Engineer: The target is the protein NATD1 from Acanthomorphata, with this sequence: FTYKCPLKYFPDSRLTVKHDRPNRRFTVSPGSEADCAVLLYRFTGEKEVDLISTYVPETFRGRGVAALLSRAAMEFLLEENLKAHISCWYIKKYIRDNPQQRYEQRVID

The starting design is a 78-residue minibinder: NQNLIIKIKISIYYYIILTLARSGDISLARRYFRRMVRDINKDLKRAAEETGDDDAAIAAGGPYFYRATLRLAKLLQQ

Where does it sit?

Analyst: It lies across target strands bearing Leu40, Arg42, Ile52 and Tyr55, reaching the helical residues Trp89 and Tyr90 and a loop carrying Arg61. The binder presents mainly its second and third helices. All structures and binding outcomes here are computed predictions, not measurements.

Engineer: What is the verdict on Phe65→Tyr, in the binder's third helix?

Analyst: Detrimental, as predicted. Either ring rests against the target's Ser53, but the binder's Asn41 loses its hydrogen bond to the backbone of target Ile52. The added hydroxyl may shift how the binder sits. The starting design remains the incumbent, the best so far.

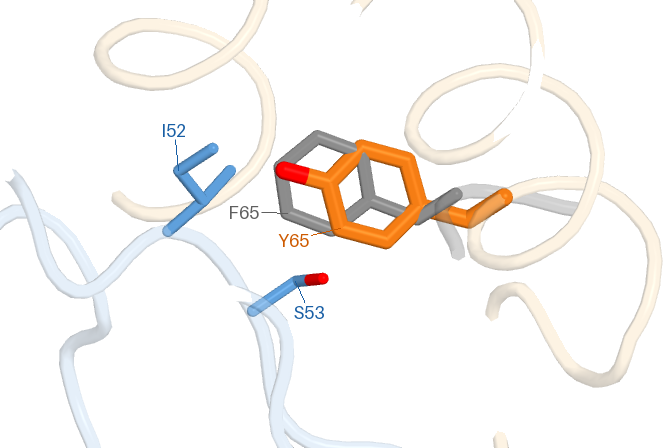
Phe65→Tyr beside target Ile52 and Ser53, with the old side chain gray, the new one orange and target residues blue. Throughout, dashed lines are the polar contacts of just the one model drawn; the text goes by what most predictions agree on, which may be fewer bonds.

Engineer: Is binding stronger or weaker with Arg71→Glu?

Analyst: Neither; it is predicted to be about equal. This third-helix position has no lasting target contact with either residue, which probably explains why reversing its charge matters little. Arg71 stays.

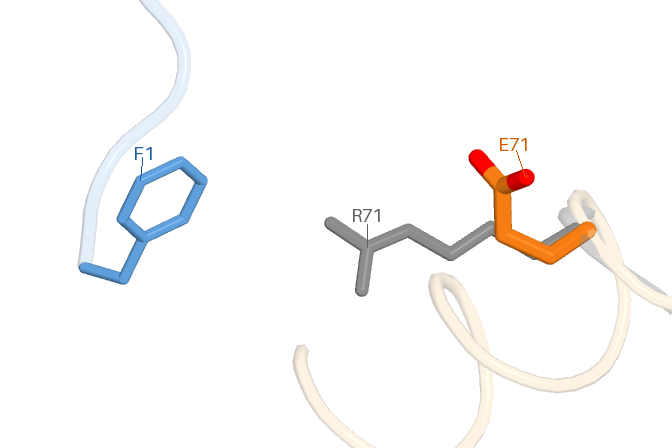
Arg71→Glu, shown with target Phe1.

Engineer: Would Asp54→Glu make the complex more or less stable?

Analyst: About equally stable, in the model. Both acids, early in the third helix, form a salt bridge with the target's Lys93. The longer glutamate gives up contact with target Trp89 at no evident cost. The incumbent stands.

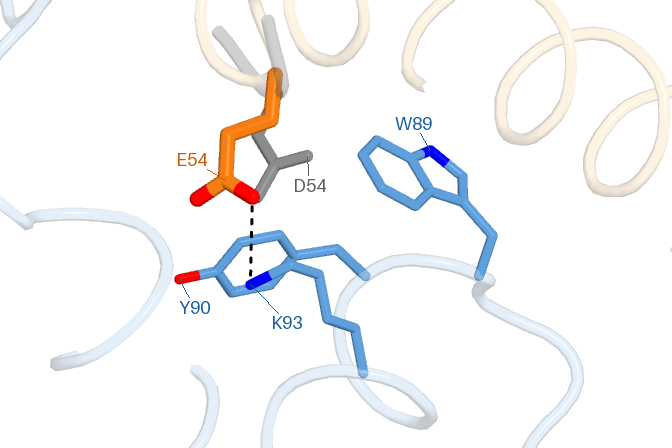
Asp54→Glu with target Trp89, Tyr90 and Lys93.

Engineer: If we swap in Arg67→Lys, does the binder hold on any differently?

Analyst: Not really, by the prediction. Arginine reaches from the third helix to pair with the target's Asp35, while lysine finds no steady partner. That salt bridge seems to contribute little here. The substitution is not carried forward.

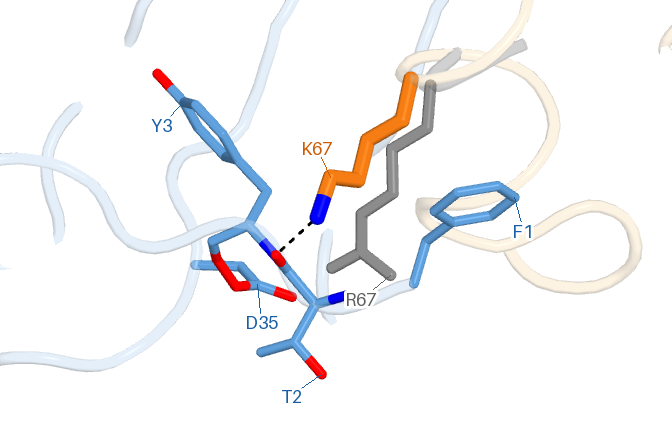
Arg67→Lys with target Phe1, Thr2, Tyr3 and Asp35.

Engineer: Gain, loss or no change from Gln77→Glu?

Analyst: A predicted gain. Glutamine, near the end of the third helix, has no consistent contact, whereas glutamate forms a salt bridge with the target's Arg24. Adding charge at nearly the same size plausibly tethers this end of the helix. This design becomes the incumbent.

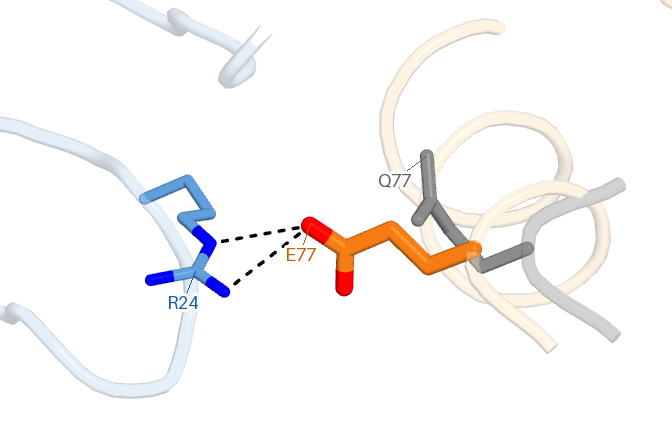
Gln77→Glu with target Arg24.

Engineer: Your verdict on Pro63→Glu?

Analyst: Beneficial, in the model. Glutamate keeps proline's packing against the target's Tyr55 and adds a hydrogen bond to it, despite lying near the like-charged target Asp35. That bond may help, as may removing a proline from the third helix. Glu63 joins Glu77 in the incumbent.

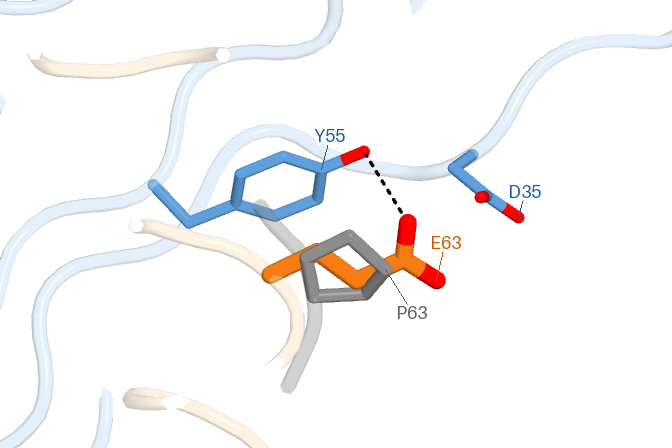
Pro63→Glu with target Asp35 and Tyr55.

Engineer: Stronger or weaker with Leu44→Val?

Analyst: Weaker, according to the prediction. Leucine extends from the second helix to the target's Trp89, and the shorter valine apparently cannot span that gap. The salt bridge from binder Asp53 to target Arg61 also disappears. Leu44 stays.

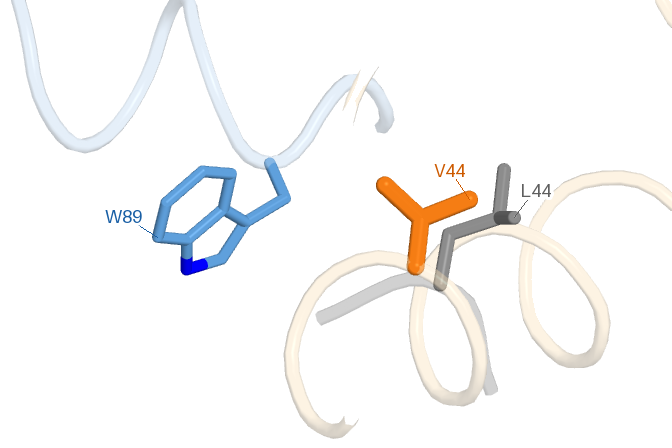
Leu44→Val with target Trp89.

Engineer: If Val37→Arg goes in, is the complex more or less stable?

Analyst: Much less stable, as modelled. Valine, in the second helix, lies against the target's Ile52. Arginine instead makes a salt bridge to target Asp50 and a hydrogen bond to Ser87, but brings its positive charge near Arg42. The binder's Phe33 also loses its packing on target Arg42 and Ile52. The new polar contacts seem a poor exchange, and Val37 remains.

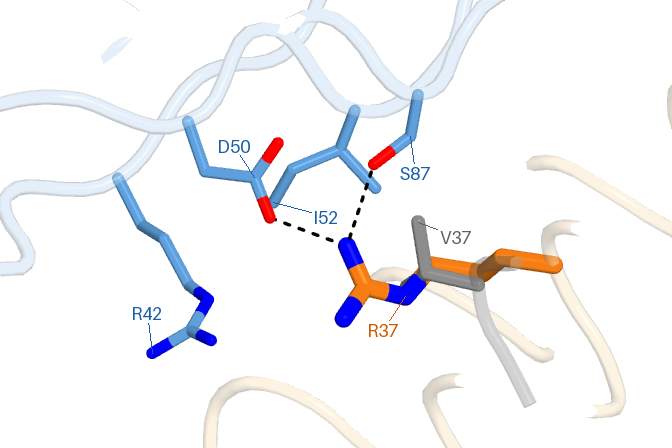
Val37→Arg with target Arg42, Asp50, Ile52 and Ser87.

Engineer: Does Ile58→Val change the binder's hold?

Analyst: No, the predicted hold is much as before. From the third helix, valine still touches the target's Val56, Trp89 and Tyr90, though no longer Tyr55. The remaining hydrophobic contacts appear sufficient to match isoleucine. The incumbent is unchanged.

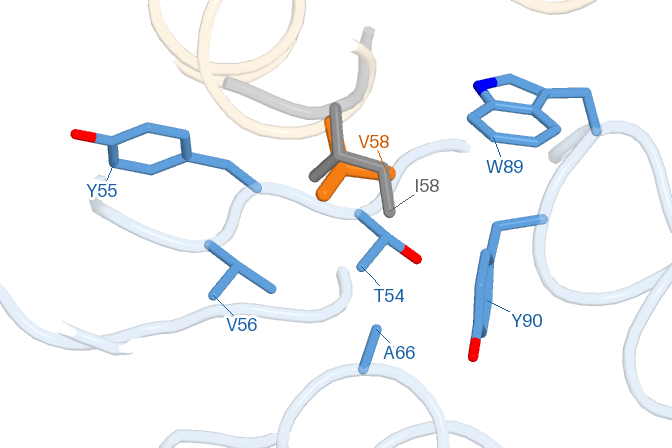
Ile58→Val with target Tyr55, Val56, Trp89 and Tyr90.

Engineer: Is Phe33→Gln a gain, a loss or neither?

Analyst: A large predicted loss. The phenyl ring on the second helix rests against the target's Arg42 and Ile52, and polar glutamine keeps neither contact. Binder Arg67 regains its salt bridge to target Asp35, evidently without compensating. Phe33 is retained.

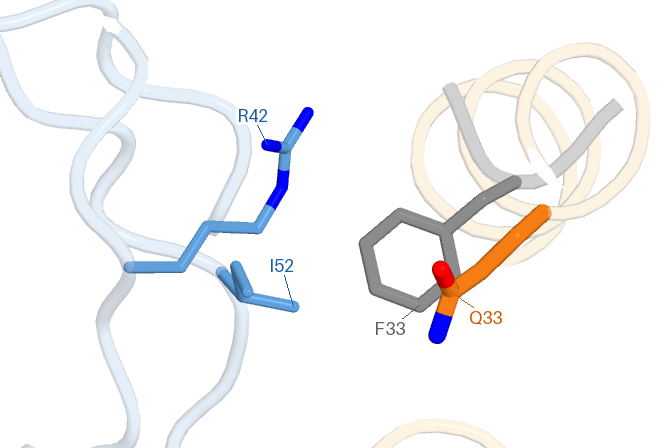
Phe33→Gln with target Arg42 and Ile52.

Engineer: And the verdict on Phe33→Leu?

Analyst: Strongly detrimental, in the prediction. Leucine only grazes the target's Arg42 and misses Ile52, so hydrophobic character alone seems insufficient. A flat aromatic face may suit the arginine better. The incumbent stands.

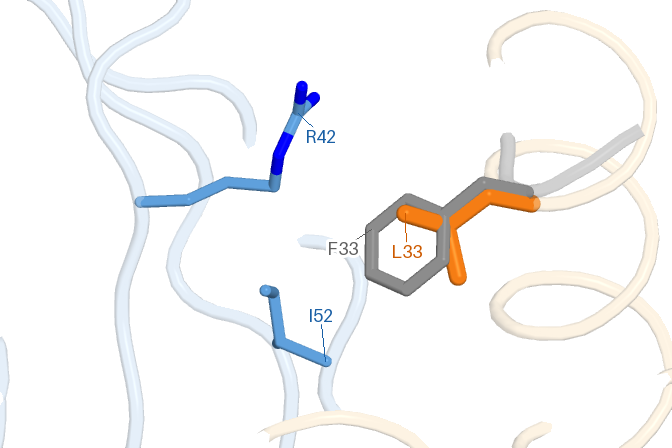
Phe33→Leu with target Arg42 and Ile52.

Engineer: Would the complex be more or less stable with Ala57→Phe?

Analyst: Its computed stability is about the same. Alanine, in the third helix, just brushes the target's Trp89, and the much larger ring finds no settled contact. Bulk without a partner seems to add nothing, so Ala57 stays.

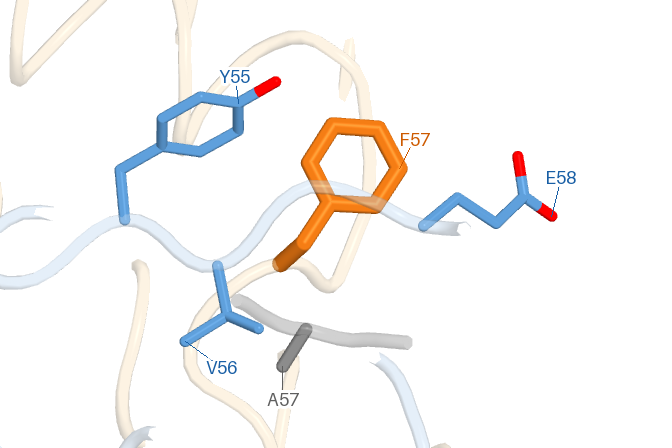
Ala57→Phe with target Tyr55, Val56 and Glu58, the old binder laid onto the new pose.

Engineer: With Phe33→Ile, does the binder hold on differently?

Analyst: Yes, it is predicted to hold far less well. Isoleucine keeps none of the ring's contacts. The third helix changes too: binder Thr69 trades target Ile52 for Leu40, binder Leu70 leaves that same Leu40, and binder Lys74 loses its hydrogen bond to target Asn23. The ring may help seat both helices, and it stays.

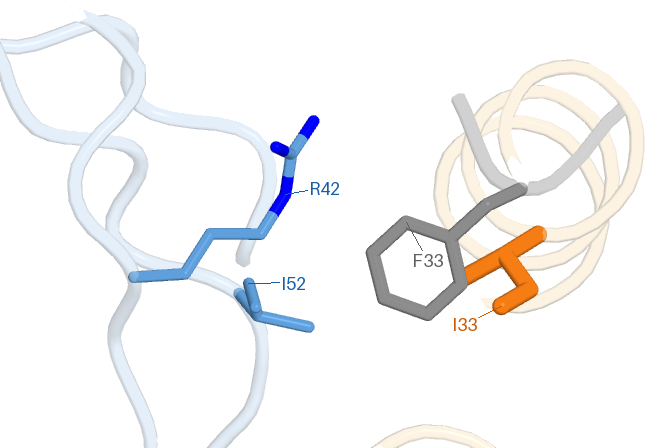
Phe33→Ile with target Arg42 and Ile52.

Engineer: Gain, loss or no change from Ile58→Leu?

Analyst: A large gain, as modelled. Leucine keeps the target's Val56, Trp89 and Tyr90, exchanges Tyr55 for Thr54, and forms a backbone-to-backbone hydrogen bond with Val56. Moving the side chain's branch outward may let the main chains approach.

Elsewhere, binder Asp55 and Arg67 gain salt bridges to target Arg61 and Asp35 respectively, and binder Ala59 meets target Glu58. Binder Asp54 stops packing against target Lys93, and binder Glu63 loses its hydrogen bond to target Tyr55. Leu58 enters the incumbent.

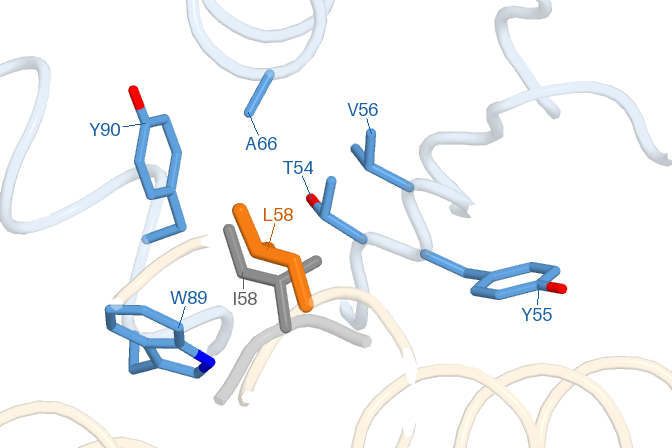
Ile58→Leu with target Thr54, Tyr55, Val56, Trp89 and Tyr90.

Engineer: What is the verdict on Ala73→Thr?

Analyst: Neutral, by the prediction. Alanine makes no regular contact from this part of the third helix, and threonine only skims the target's Arg42 and Ile52, probably too lightly to matter. Ala73 remains.

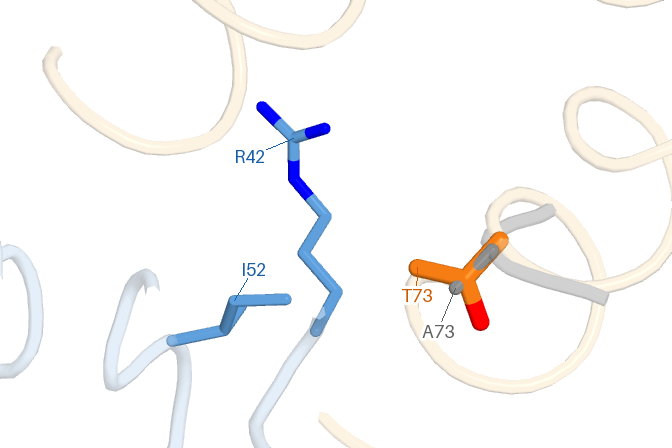
Ala73→Thr with target Arg42 and Ile52.

Engineer: Which word fits binding with Leu58→Met, stronger or weaker?

Analyst: Weaker, in the model. Methionine preserves leucine's contacts, including the backbone bond, and also reaches the target's Ala66. However, binder Asp55 loses its salt bridge to target Arg61, and binder Ala57 comes off target Trp89. The longer, more flexible chain may seat its neighbours less well. Leu58 stays.

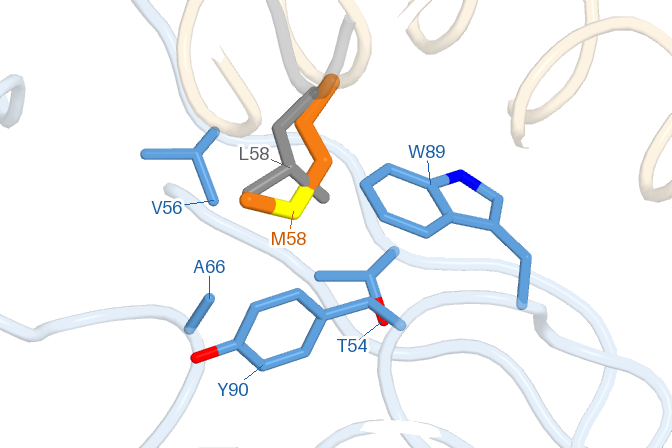
Leu58→Met with target Thr54, Val56, Ala66, Trp89 and Tyr90.

Engineer: Does Asp55→Val leave the complex more or less stable?

Analyst: Less stable, as predicted. Valine still touches the target's Arg61 from early in the third helix, but cannot pair with its charge. Binder Glu63 and Arg67 also disengage from target Asp35, removing both a repulsion and an attraction. The missing Arg61 salt bridge is a likely cause, and Asp55 is kept.

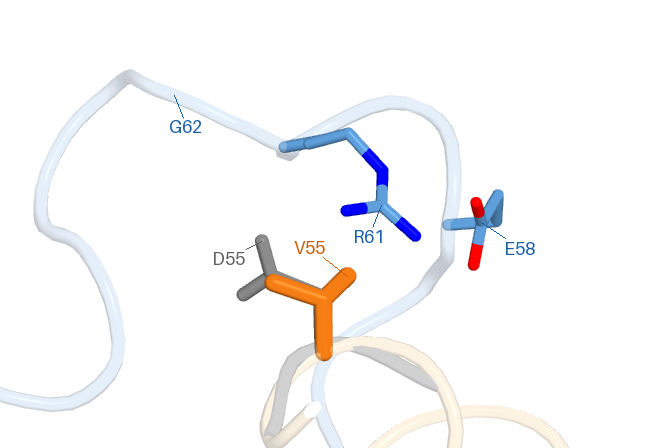
Asp55→Val with target Glu58, Arg61 and Gly62.

Engineer: If Asn41→Ile goes into the second helix, what happens to the stability of the complex?

Analyst: It is predicted to fall sharply. Asparagine hydrogen-bonds to the target's backbone at Ile52, Ser87 and Trp89 while nestling against Ser87 and Cys88. Isoleucine's side chain cannot make such bonds, a plausible cause, though this design yields no reliable placement from which to read contacts. Asn41 remains.

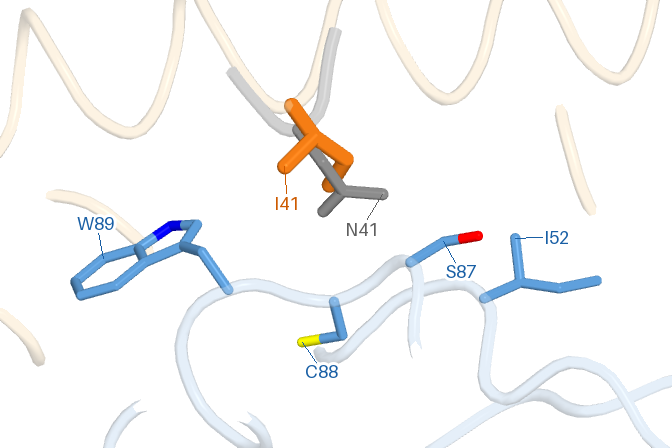
Asn41→Ile with target Ile52, Ser87, Cys88 and Trp89.

Engineer: If we swap in Leu58→Glu, does the hold change?

Analyst: Yes, the modelled hold is far weaker. Glutamate touches the target's Val56, Ala66 and Trp89, but loses Thr54, Tyr90 and the backbone bond. Binder Leu44 and Ala59 also lose packing, and binder Asp55 its salt bridge. Placing a charge in this largely hydrophobic pocket is probably costly. The incumbent stands.

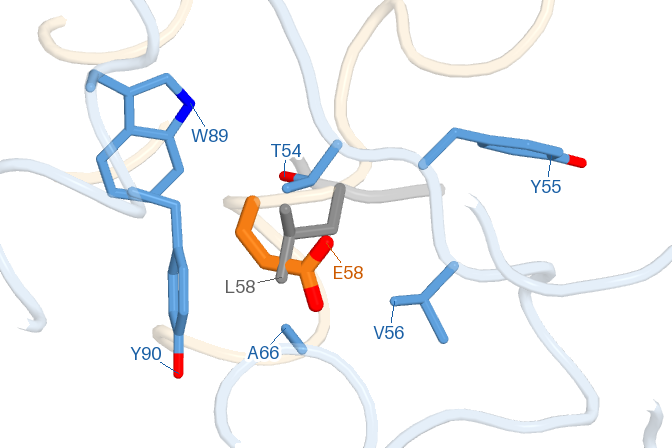
Leu58→Glu with target Thr54, Val56, Ala66, Trp89 and Tyr90.

Engineer: Which design comes out best overall?

Analyst: The one carrying Ile58→Leu + Pro63→Glu + Gln77→Glu. It is predicted to bind far better than the starting design, with a confidently modelled interface. Its sequence is: NQNLIIKIKISIYYYIILTLARSGDISLARRYFRRMVRDINKDLKRAAEETGDDDAALAAGGEYFYRATLRLAKLLEQ

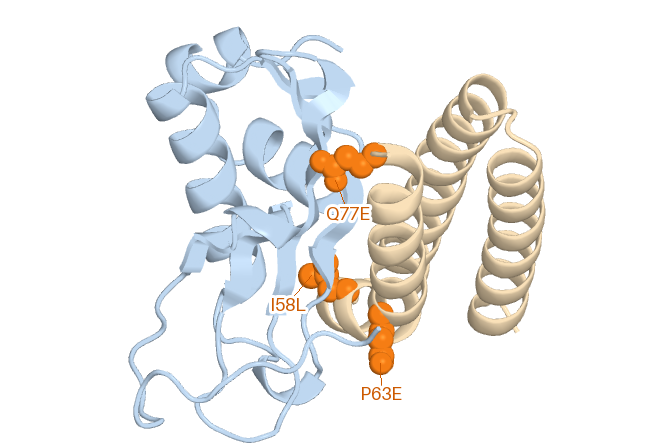
The whole final complex, with the target pale blue, the binder pale orange and the side chains that differ from the start as orange spheres.

Engineer: So what does this target want from a binder?

Analyst: On the binder's second helix, the predictions favor an aromatic ring at 33 against target Arg42 and Ile52, a compact hydrophobic residue at 37, an asparagine at 41 to bond with the target's backbone, and leucine's reach at 44 toward target Trp89. On the third helix, they favor leucine at 58, in the pocket formed by target Val56, Trp89 and Tyr90. Around it, they prefer acids at 55 and 77, facing target Arg61 and Arg24, and glutamate over proline at 63.

They disfavor replacing the ring at 33 with glutamine, leucine or isoleucine, putting arginine at 37 or glutamate at 58, and trading the polar groups at 41 or 55 for branched hydrocarbons. Even conservative choices, such as valine at 44, methionine at 58 or tyrosine at 65, weaken predicted binding.